The target was a BFN domain-containing protein from Verrucomicrobiota, with this sequence: MDNQVATVIVKGVMPTSSGCAVFLGNDDKIYVIYVDQGIGEAIQRAVSGEQTERPLTHDLMLTMLDGLGAEVERVVISDVQQGTFYARLILSMENELGHKIVEIDARPSDSIVLALASGKPIYTAKSVLDSVDDMSEILAKILQQDS

The starting design was a 68-residue minibinder: MIDLAEAAKKYPNWSKVRLIFEFAVFRNGMSEEEKRKAAKEVLEAMAENGTSEEIIREAEKELLKVLQ

The two are predicted to dock like this:
Amino acid sequence: MDNQVATVIVKGVMPTSSGCAVFLGNDDKIYVIYVDQGIGEAIQRAVSGEQTERPLTHDLMLTMLDGLGAEVERVVISDVQQGTFYARLILSMENELGHKIVEIDARPSDSIVLALASGKPIYTAKSVLDSVDDMSEILAKILQQDS
Amino acid sequence: MIDLAEAAKKYPNWSKVRLIFEFAVFRNGMSEEEKRKAAKEVLEAMAENGTSEEIIREAEKELLKVLQ
């Protein structure tokens, strides 16, 4: 079976009682991943291009990758099991032996921040998209309830 | 104000009802007691709407996580 993916973007980040709801999707479908408040804030900063004067954890991670000759290439939201999403963080690395690809199992929350901060694409596996509920209607309704 | 009982009747999917629940709890600044009352109301509305017992058990498990 092919591991087909679709490109997704952050469609919204909304505070919730458990932290934040992050809406990922495209024109066909929007789904939700719940993250803690700190991650939600990091995603919003990355989307808006806001800078901070002191490095945050994800900024430090990127600095460490750069220092090791590695960079983020892409993120894939690769699986969902009982409401828990899984991601693969794909890095490229260059050293004296050549160029190679490194795949890391990582939290979707951290991976999304790293992709956004690096200006790199986020993908979602078609199998994940097929298994999640479309939140487009609810997102639109929430946005209309500004009062 | 978001009516949680109405949401539970409109959306048979727990994932959609959960999103509305979490948003309502945040927007209204609900106390712990208010959260528990709202969770009970959601579960009762799902049962009244004919939601399967399997989905209601799933919802109950997830509501316990939200309530800590």
């Amino acid at each position: 079976m092919d591991n087909q993916v679709a490109t997704v973007i952050v469609k919204g980040v909304m505070p919730t009682s458990s932290g934040c709801a992050v809406f990922l999707g495209n024109d066909d479908k929007i789904y939700v991943i719940y993250v803690d408040q700190g991650i939600g804030e990091a995603i919003q900063r990355a989307v808006s291009g806001e800078q901070t004067e002191r490095p945050l954890t994800h900024d430090l991670m990127l600095t460490m990758l750069d220092g090791l000759g590695a960079e983020v290439e892409r993120v894939v939201i690769s699986d969902v099991q009982q409401g828990t999403f899984y991601a693969r963080l794909i890095l490229s690395m260059e050293n004296e032996l050549g160029h190679k690809i490194v795949e890391i199992d990582a939290r979707p929350s951290d991976s999304i921040v790293l992709a956004l901060a690096s200006g790199k694409p986020i993908y979602t596996a078609k199998s994940v998209l097929d298994s999640v509920d479309d939140m487009s209607e609810i997102l639109a309704k929430i946005l209309q309830q500004d009062s | 104000m978001i009516d949680l009982a109405e949401a539970a009747k409109k959306y048979p999917n727990w994932s959609k009802v959960r999103l509305i629940f979490e948003f309502a709890v945040f927007r209204n600044g609900m106390s712990e007691e208010e959260k528990r009352k709202a969770a009970k109301e959601v579960l009762e509305a799902m049962a009244e709407n004919g939601t399967s017992e399997e989905i209601i058990r799933e919802a109950e498990k997830e509501l316990l996580k939200v309530l800590q």

The site had three parts. Target strands supplied M14, P15, F23, V32 and Y34, a helix carried I138 and I142 among the polar E137, K141, Q145 and D146, and loops added T16, S17, D133 and M135. The binder met this surface mainly through its second helix. All structures and binding changes here were computed, not measured, and reflect how a structure prediction model rated each variant's interface.

Trial 1 made the replacement K16D in binder helix 2, and predicted affinity fell. The lysine had rested against target M135 and I138, whereas the aspartate variant could not be placed reliably. Aspartate probably lacked the long aliphatic stem needed to cover those hydrophobic residues.

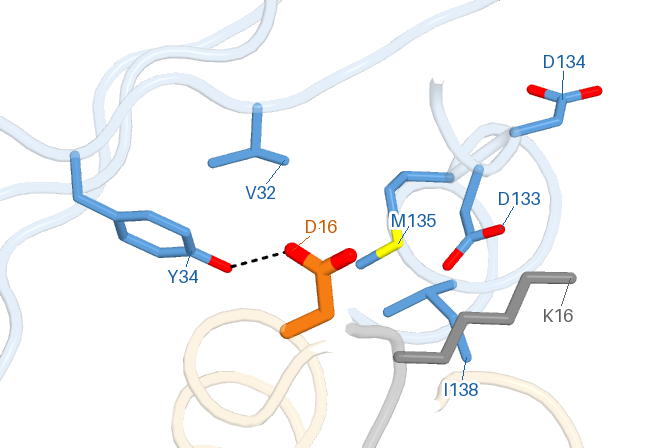
K16D is shown near target M135 and I138, with the old side chain gray, the new one orange and target residues blue. The close-ups each come from a single predicted structure, whose polar contacts are dashed; only those that persist from model to model count as bonds in the text.

Trial 2, I20L in the same helix, was predicted to be beneficial. Isoleucine had touched target I138, and leucine reached K141 as well, perhaps because it branches farther from the backbone. Elsewhere, binder Y11 gained a hydrogen bond to target E137 and binder F23 met target M14, while some contacts with target S17 and S18 disappeared. This variant became the current lead.

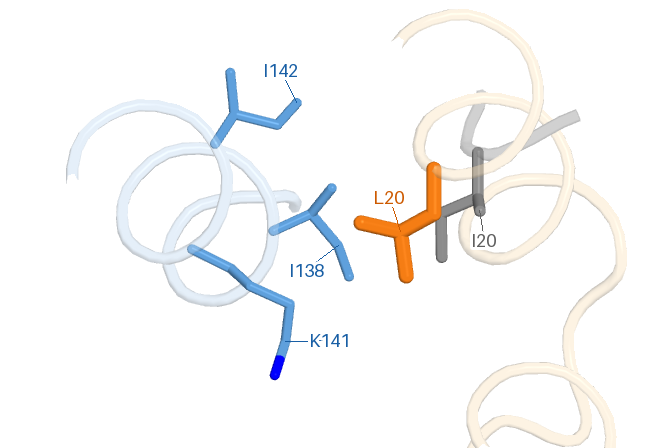
I20L is shown beside target I138, K141 and I142.

Trial 3 introduced L19Y, giving a far poorer predicted binder. In the middle of the interface, leucine had nestled against target F23, M135 and I138. With tyrosine, no convincing binding arrangement emerged, suggesting that this hydrophobic patch could not accommodate a large ring with a polar tip.

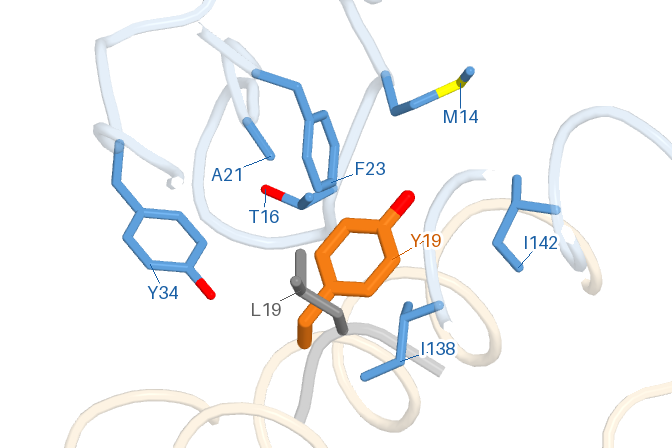
L19Y appears among target M14, F23, Y34 and I138.

With N13K in trial 4, predicted affinity fell sharply. The asparagine, in the loop before helix 2, had only grazed target D133, and the lysine variant's placement was uncertain. So light a contact hardly explained the loss, but a positive charge near an aspartate was evidently no guarantee of a gain.

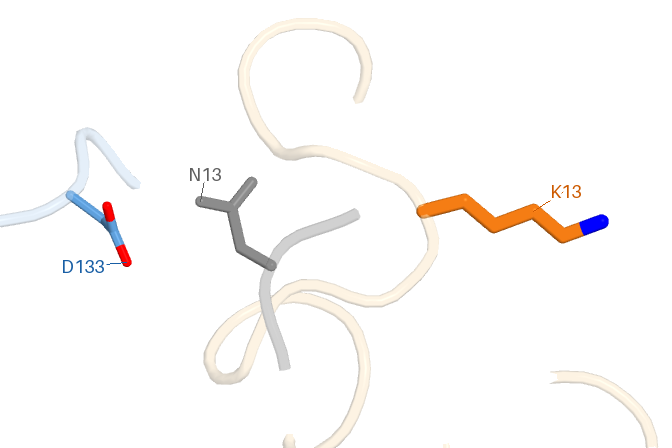
N13K is shown near target D133, with the variant laid onto the earlier design's pose.

Trial 5, S15H+L20Q, was predicted to bind much worse. Binder S15, early in helix 2, had hydrogen-bonded to target D133, and binder L20 had lain against target I138 and K141. The variant yielded no dependable complex. Histidine may have crowded a small polar site, or glutamine may have suited a hydrophobic contact poorly; the pair could not separate these possibilities.

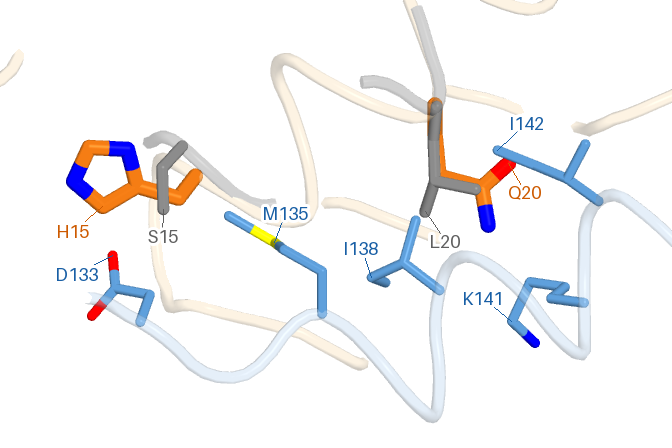
S15H+L20Q is overlaid on the earlier design's pose, near target D133, M135, I138 and K141.

Trial 6 combined K10E+L19I, and predicted affinity rose. In helix 1, binder K10 had formed a salt bridge with target E137 while sitting near the like-charged K141. Glutamate reversed that arrangement, pairing with target K141, to which binder Y11 also gained a hydrogen bond. Binder I19 kept target F23 and I138, lost M135, and added M14, V32 and Y34. Broader coverage of the strands plausibly helped, although neither replacement was tested alone. Both entered the current lead.

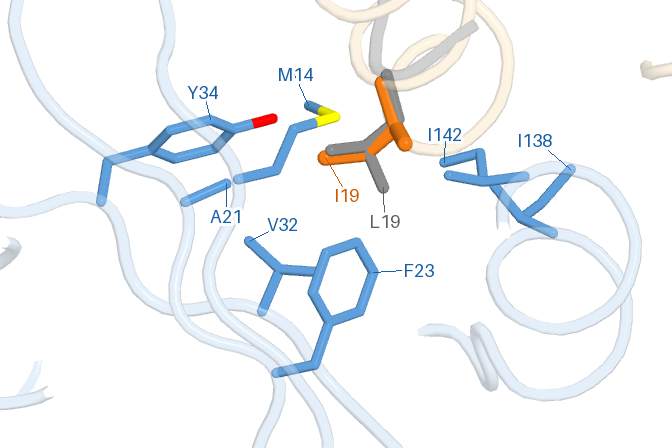
L19I is shown among target M14, F23, V32, Y34 and I138.

Trial 7, R18P+F26H, was predicted to be strongly deleterious. Binder R18 had leaned on target Y34, and binder F26 on target P15, but the variant could not be positioned with confidence. Proline may have disrupted helix 2, and histidine may have been too polar a partner for the target's proline ring.

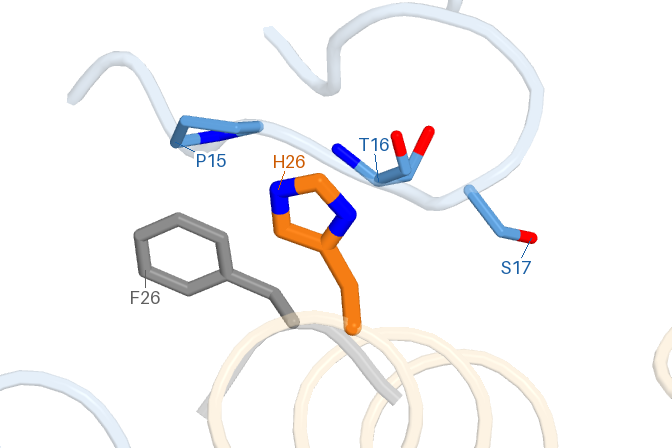
F26H is shown beside target P15, T16 and S17.

Trial 8, A5K+W14P, gave a far better predicted binder. Neither position, in helix 1 and at the start of helix 2 respectively, touched the target consistently before or after. Binder F26 gained contact with target T16, and binder E10 no longer sat close to the like-charged target E137. However, binder Y11 lost its hydrogen bond to target K141, and binder I19 left target V32. These shifts did not readily explain so large a gain. Proline often suits a helix's first turn, so an indirect effect on shape was possible, but the credit belonged to the pair, and both were carried forward.

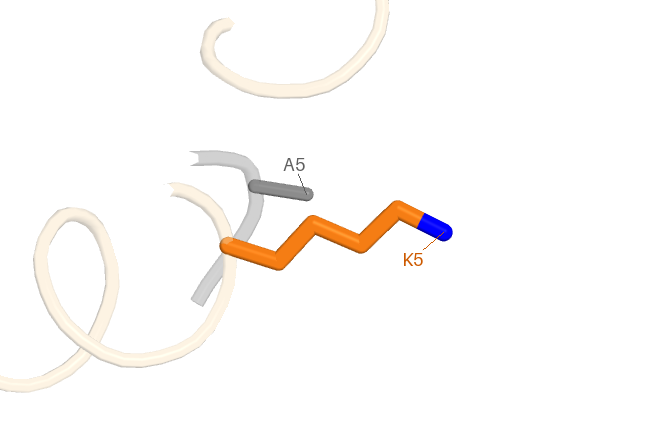
A5K is shown with no target residue close enough to be drawn.

In trial 9, N13Y+L20M was expected to hurt binding. Binder N13 by now hydrogen-bonded to target D133, whereas tyrosine found no lasting contact. Methionine preserved leucine's packing against target I138, making the lost hydrogen bond the likelier, though unproven, cause.

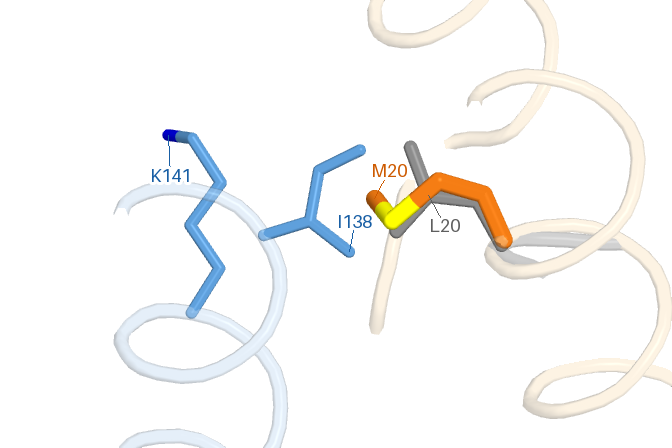
L20M appears next to target I138 and K141.

Trial 10 tested E22R in helix 2, and predicted affinity fell steeply. Glutamate had lain against target T16 and Y34. Arginine kept both contacts and added hydrogen bonds to target T16 and S18, so the contacts did not account for the drop. The reversed charge or extra length may have been responsible.

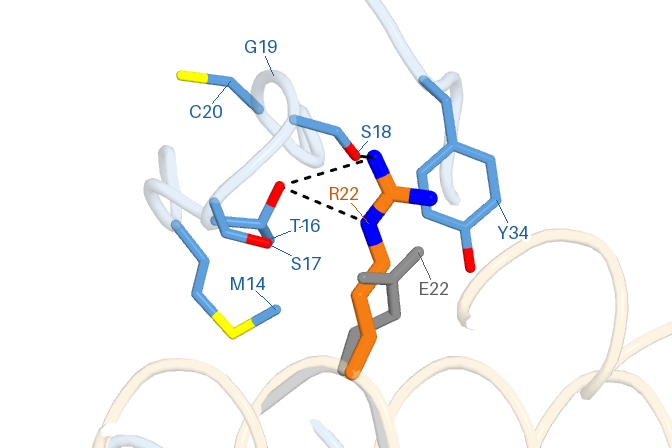
E22R is shown near target T16, S17, S18 and Y34.

Trial 11, E10Q+S15V, was predicted to bind worse. Binder position 10 only brushed target K141 with either residue. Valine exchanged serine's hydrogen bond to target D133 for packing against M135, while binder I19 shifted from target M14 to V32. The new hydrophobic contact may not have repaid the loss of the hydroxyl.

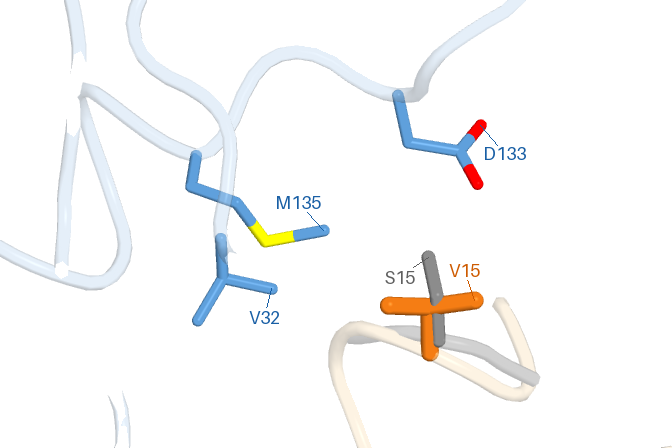
S15V is shown with target V32, D133 and M135.

R18V, in trial 12, produced a much poorer predicted binder. Arginine had reached from helix 2 to target Y34, but valine made no steady contact, although binder I19 picked up target V32. The position seemed to need a side chain long enough to lie against the aromatic ring.

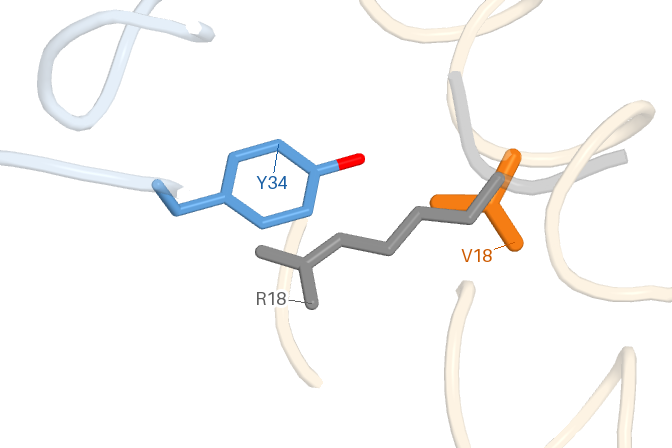
R18V appears beside target Y34.

Trial 13, E22D+F23Y, was predicted to be about neutral. The shorter acid kept target T16 but lost Y34. At binder position 23, tyrosine retained the ring's contacts with target M14, I142 and Q145 and added a hydrogen bond to D146. Either both conservative replacements were tolerated or their effects cancelled, and the current lead stayed as it was.

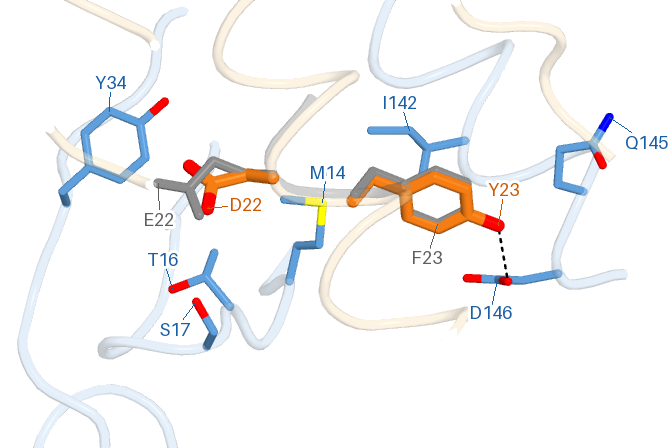
E22D+F23Y is shown with target M14, T16, Y34, I142, Q145 and D146.

With R27G+K35Q in trial 14, predicted affinity fell. Late in helix 2, binder R27 had hydrogen-bonded to the backbone of target Q145 and formed a salt bridge with D146. Binder K35, in helix 3, had merely skimmed target S17. Neither new residue held a contact. Losing arginine's polar interactions may have mattered, as may glycine's tendency to loosen a helix.

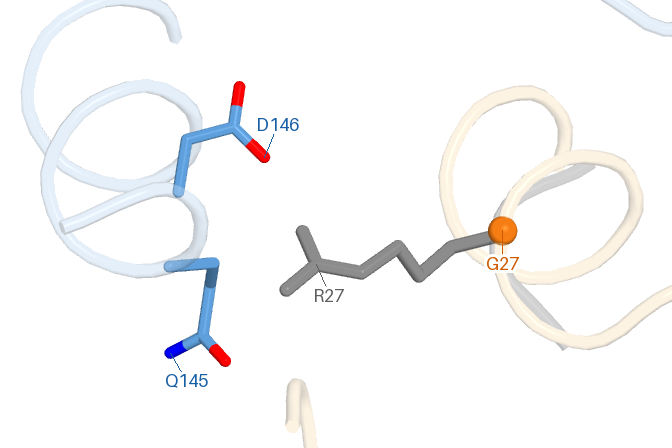
R27G is shown near target Q145 and D146.

Trial 15, E22I, was expected to hurt binding greatly. Isoleucine kept target T16 and Y34 and added M14, while binder R18 gained a hydrogen bond to target Y34 and binder I19 reached target V32. Again the contacts offered no explanation. Taken with the arginine and aspartate variants, the result suggested a preference for an acid at binder position 22.

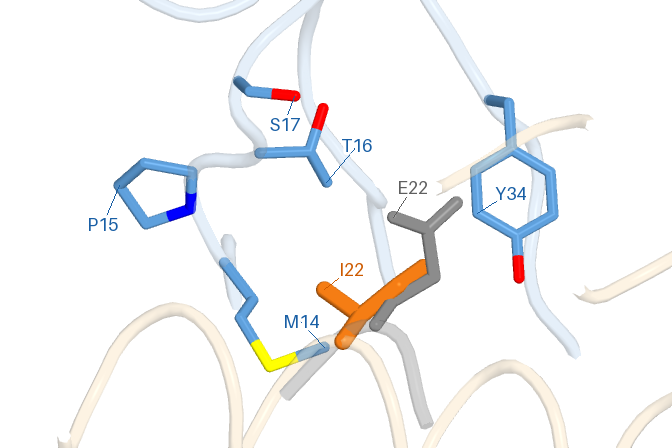
E22I appears among target M14, T16 and Y34.

Trial 16, R27H+K35R, left predicted affinity essentially unchanged and was not kept. Histidine gave up the salt bridge and backbone hydrogen bond for a glancing contact with target Q145, and binder position 35 still only grazed target S17. Those bonds from binder R27 thus appeared dispensable, at least alongside K35R.

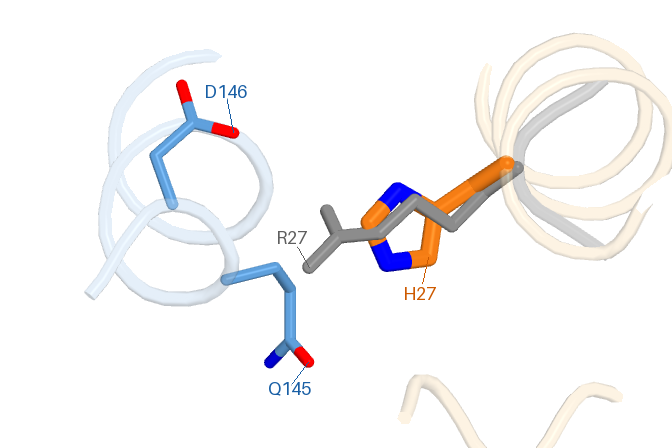
R27H is shown beside target Q145 and D146.

In trial 17, Y11N+S15F was predicted to be deleterious. From its loop, binder Y11 had covered target I138 and K141, which asparagine failed to do. Phenylalanine traded serine's hydrogen bond to target D133 for packing against V32, Y34 and M135. Binder K16 and R18 also gained hydrogen bonds, to the target's D134 backbone and Y34 respectively, but the additions apparently did not offset the losses.

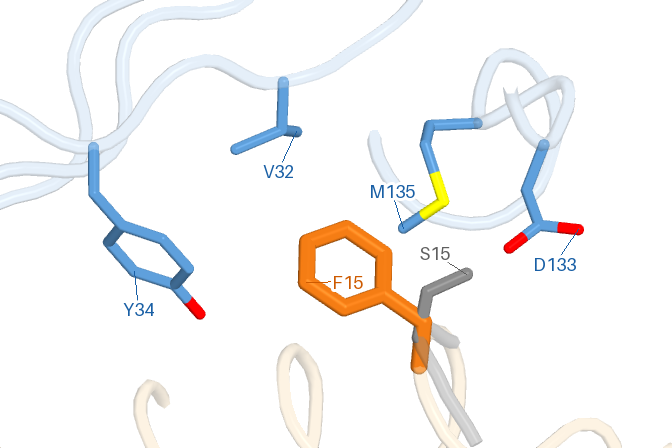
S15F is shown among target V32, Y34, D133 and M135.

The best design overall came from trial 8, carried A5K+K10E+W14P+L19I+I20L, and was predicted to bind far better than the start, with a confidently modelled interface: MIDLKEAAKEYPNPSKVRILFEFAVFRNGMSEEEKRKAAKEVLEAMAENGTSEEIIREAEKELLKVLQ

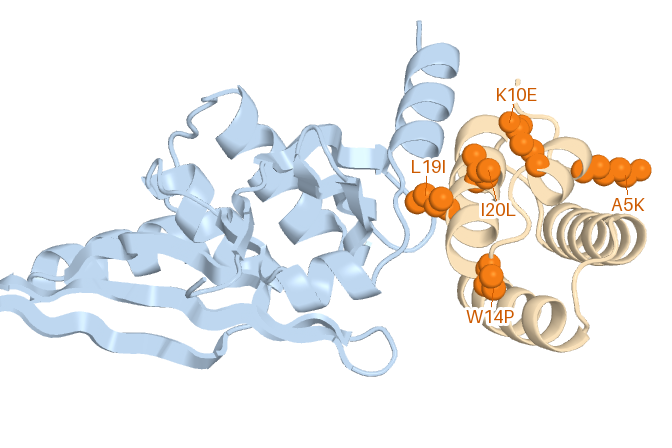
The whole final complex is shown with the target pale blue, the binder pale orange and the side chains that differ from the start as orange spheres.

Against this target, the predictions favored a helix with a hydrophobic middle. Binder positions 19 and 20 suited medium aliphatic side chains, with isoleucine facing target M14, F23, Y34 and I138, and leucine facing I138. Around them, the best design kept aromatic rings at binder positions 11, 23 and 26, and long side chains at K16 and R18 to reach target M135, I138 and Y34. The predictions also favored the small hydrogen-bonding binder residues N13 and S15 opposite target D133, and an acid at binder position 22, while position 27 seemed more tolerant. Binder K5 and P14 were favored as a pair despite making no steady contact, and E10 came in alongside I19.

The single binder replacements to avoid, by these predictions, were tyrosine at 19, lysine at 13, aspartate at 16, valine at 18, and arginine or isoleucine at 22. Paired trials argued less directly against enlarging S15, shrinking Y11, making position 20 polar, or placing proline or glycine later in helix 2. Extra contacts alone were no assurance of higher predicted affinity.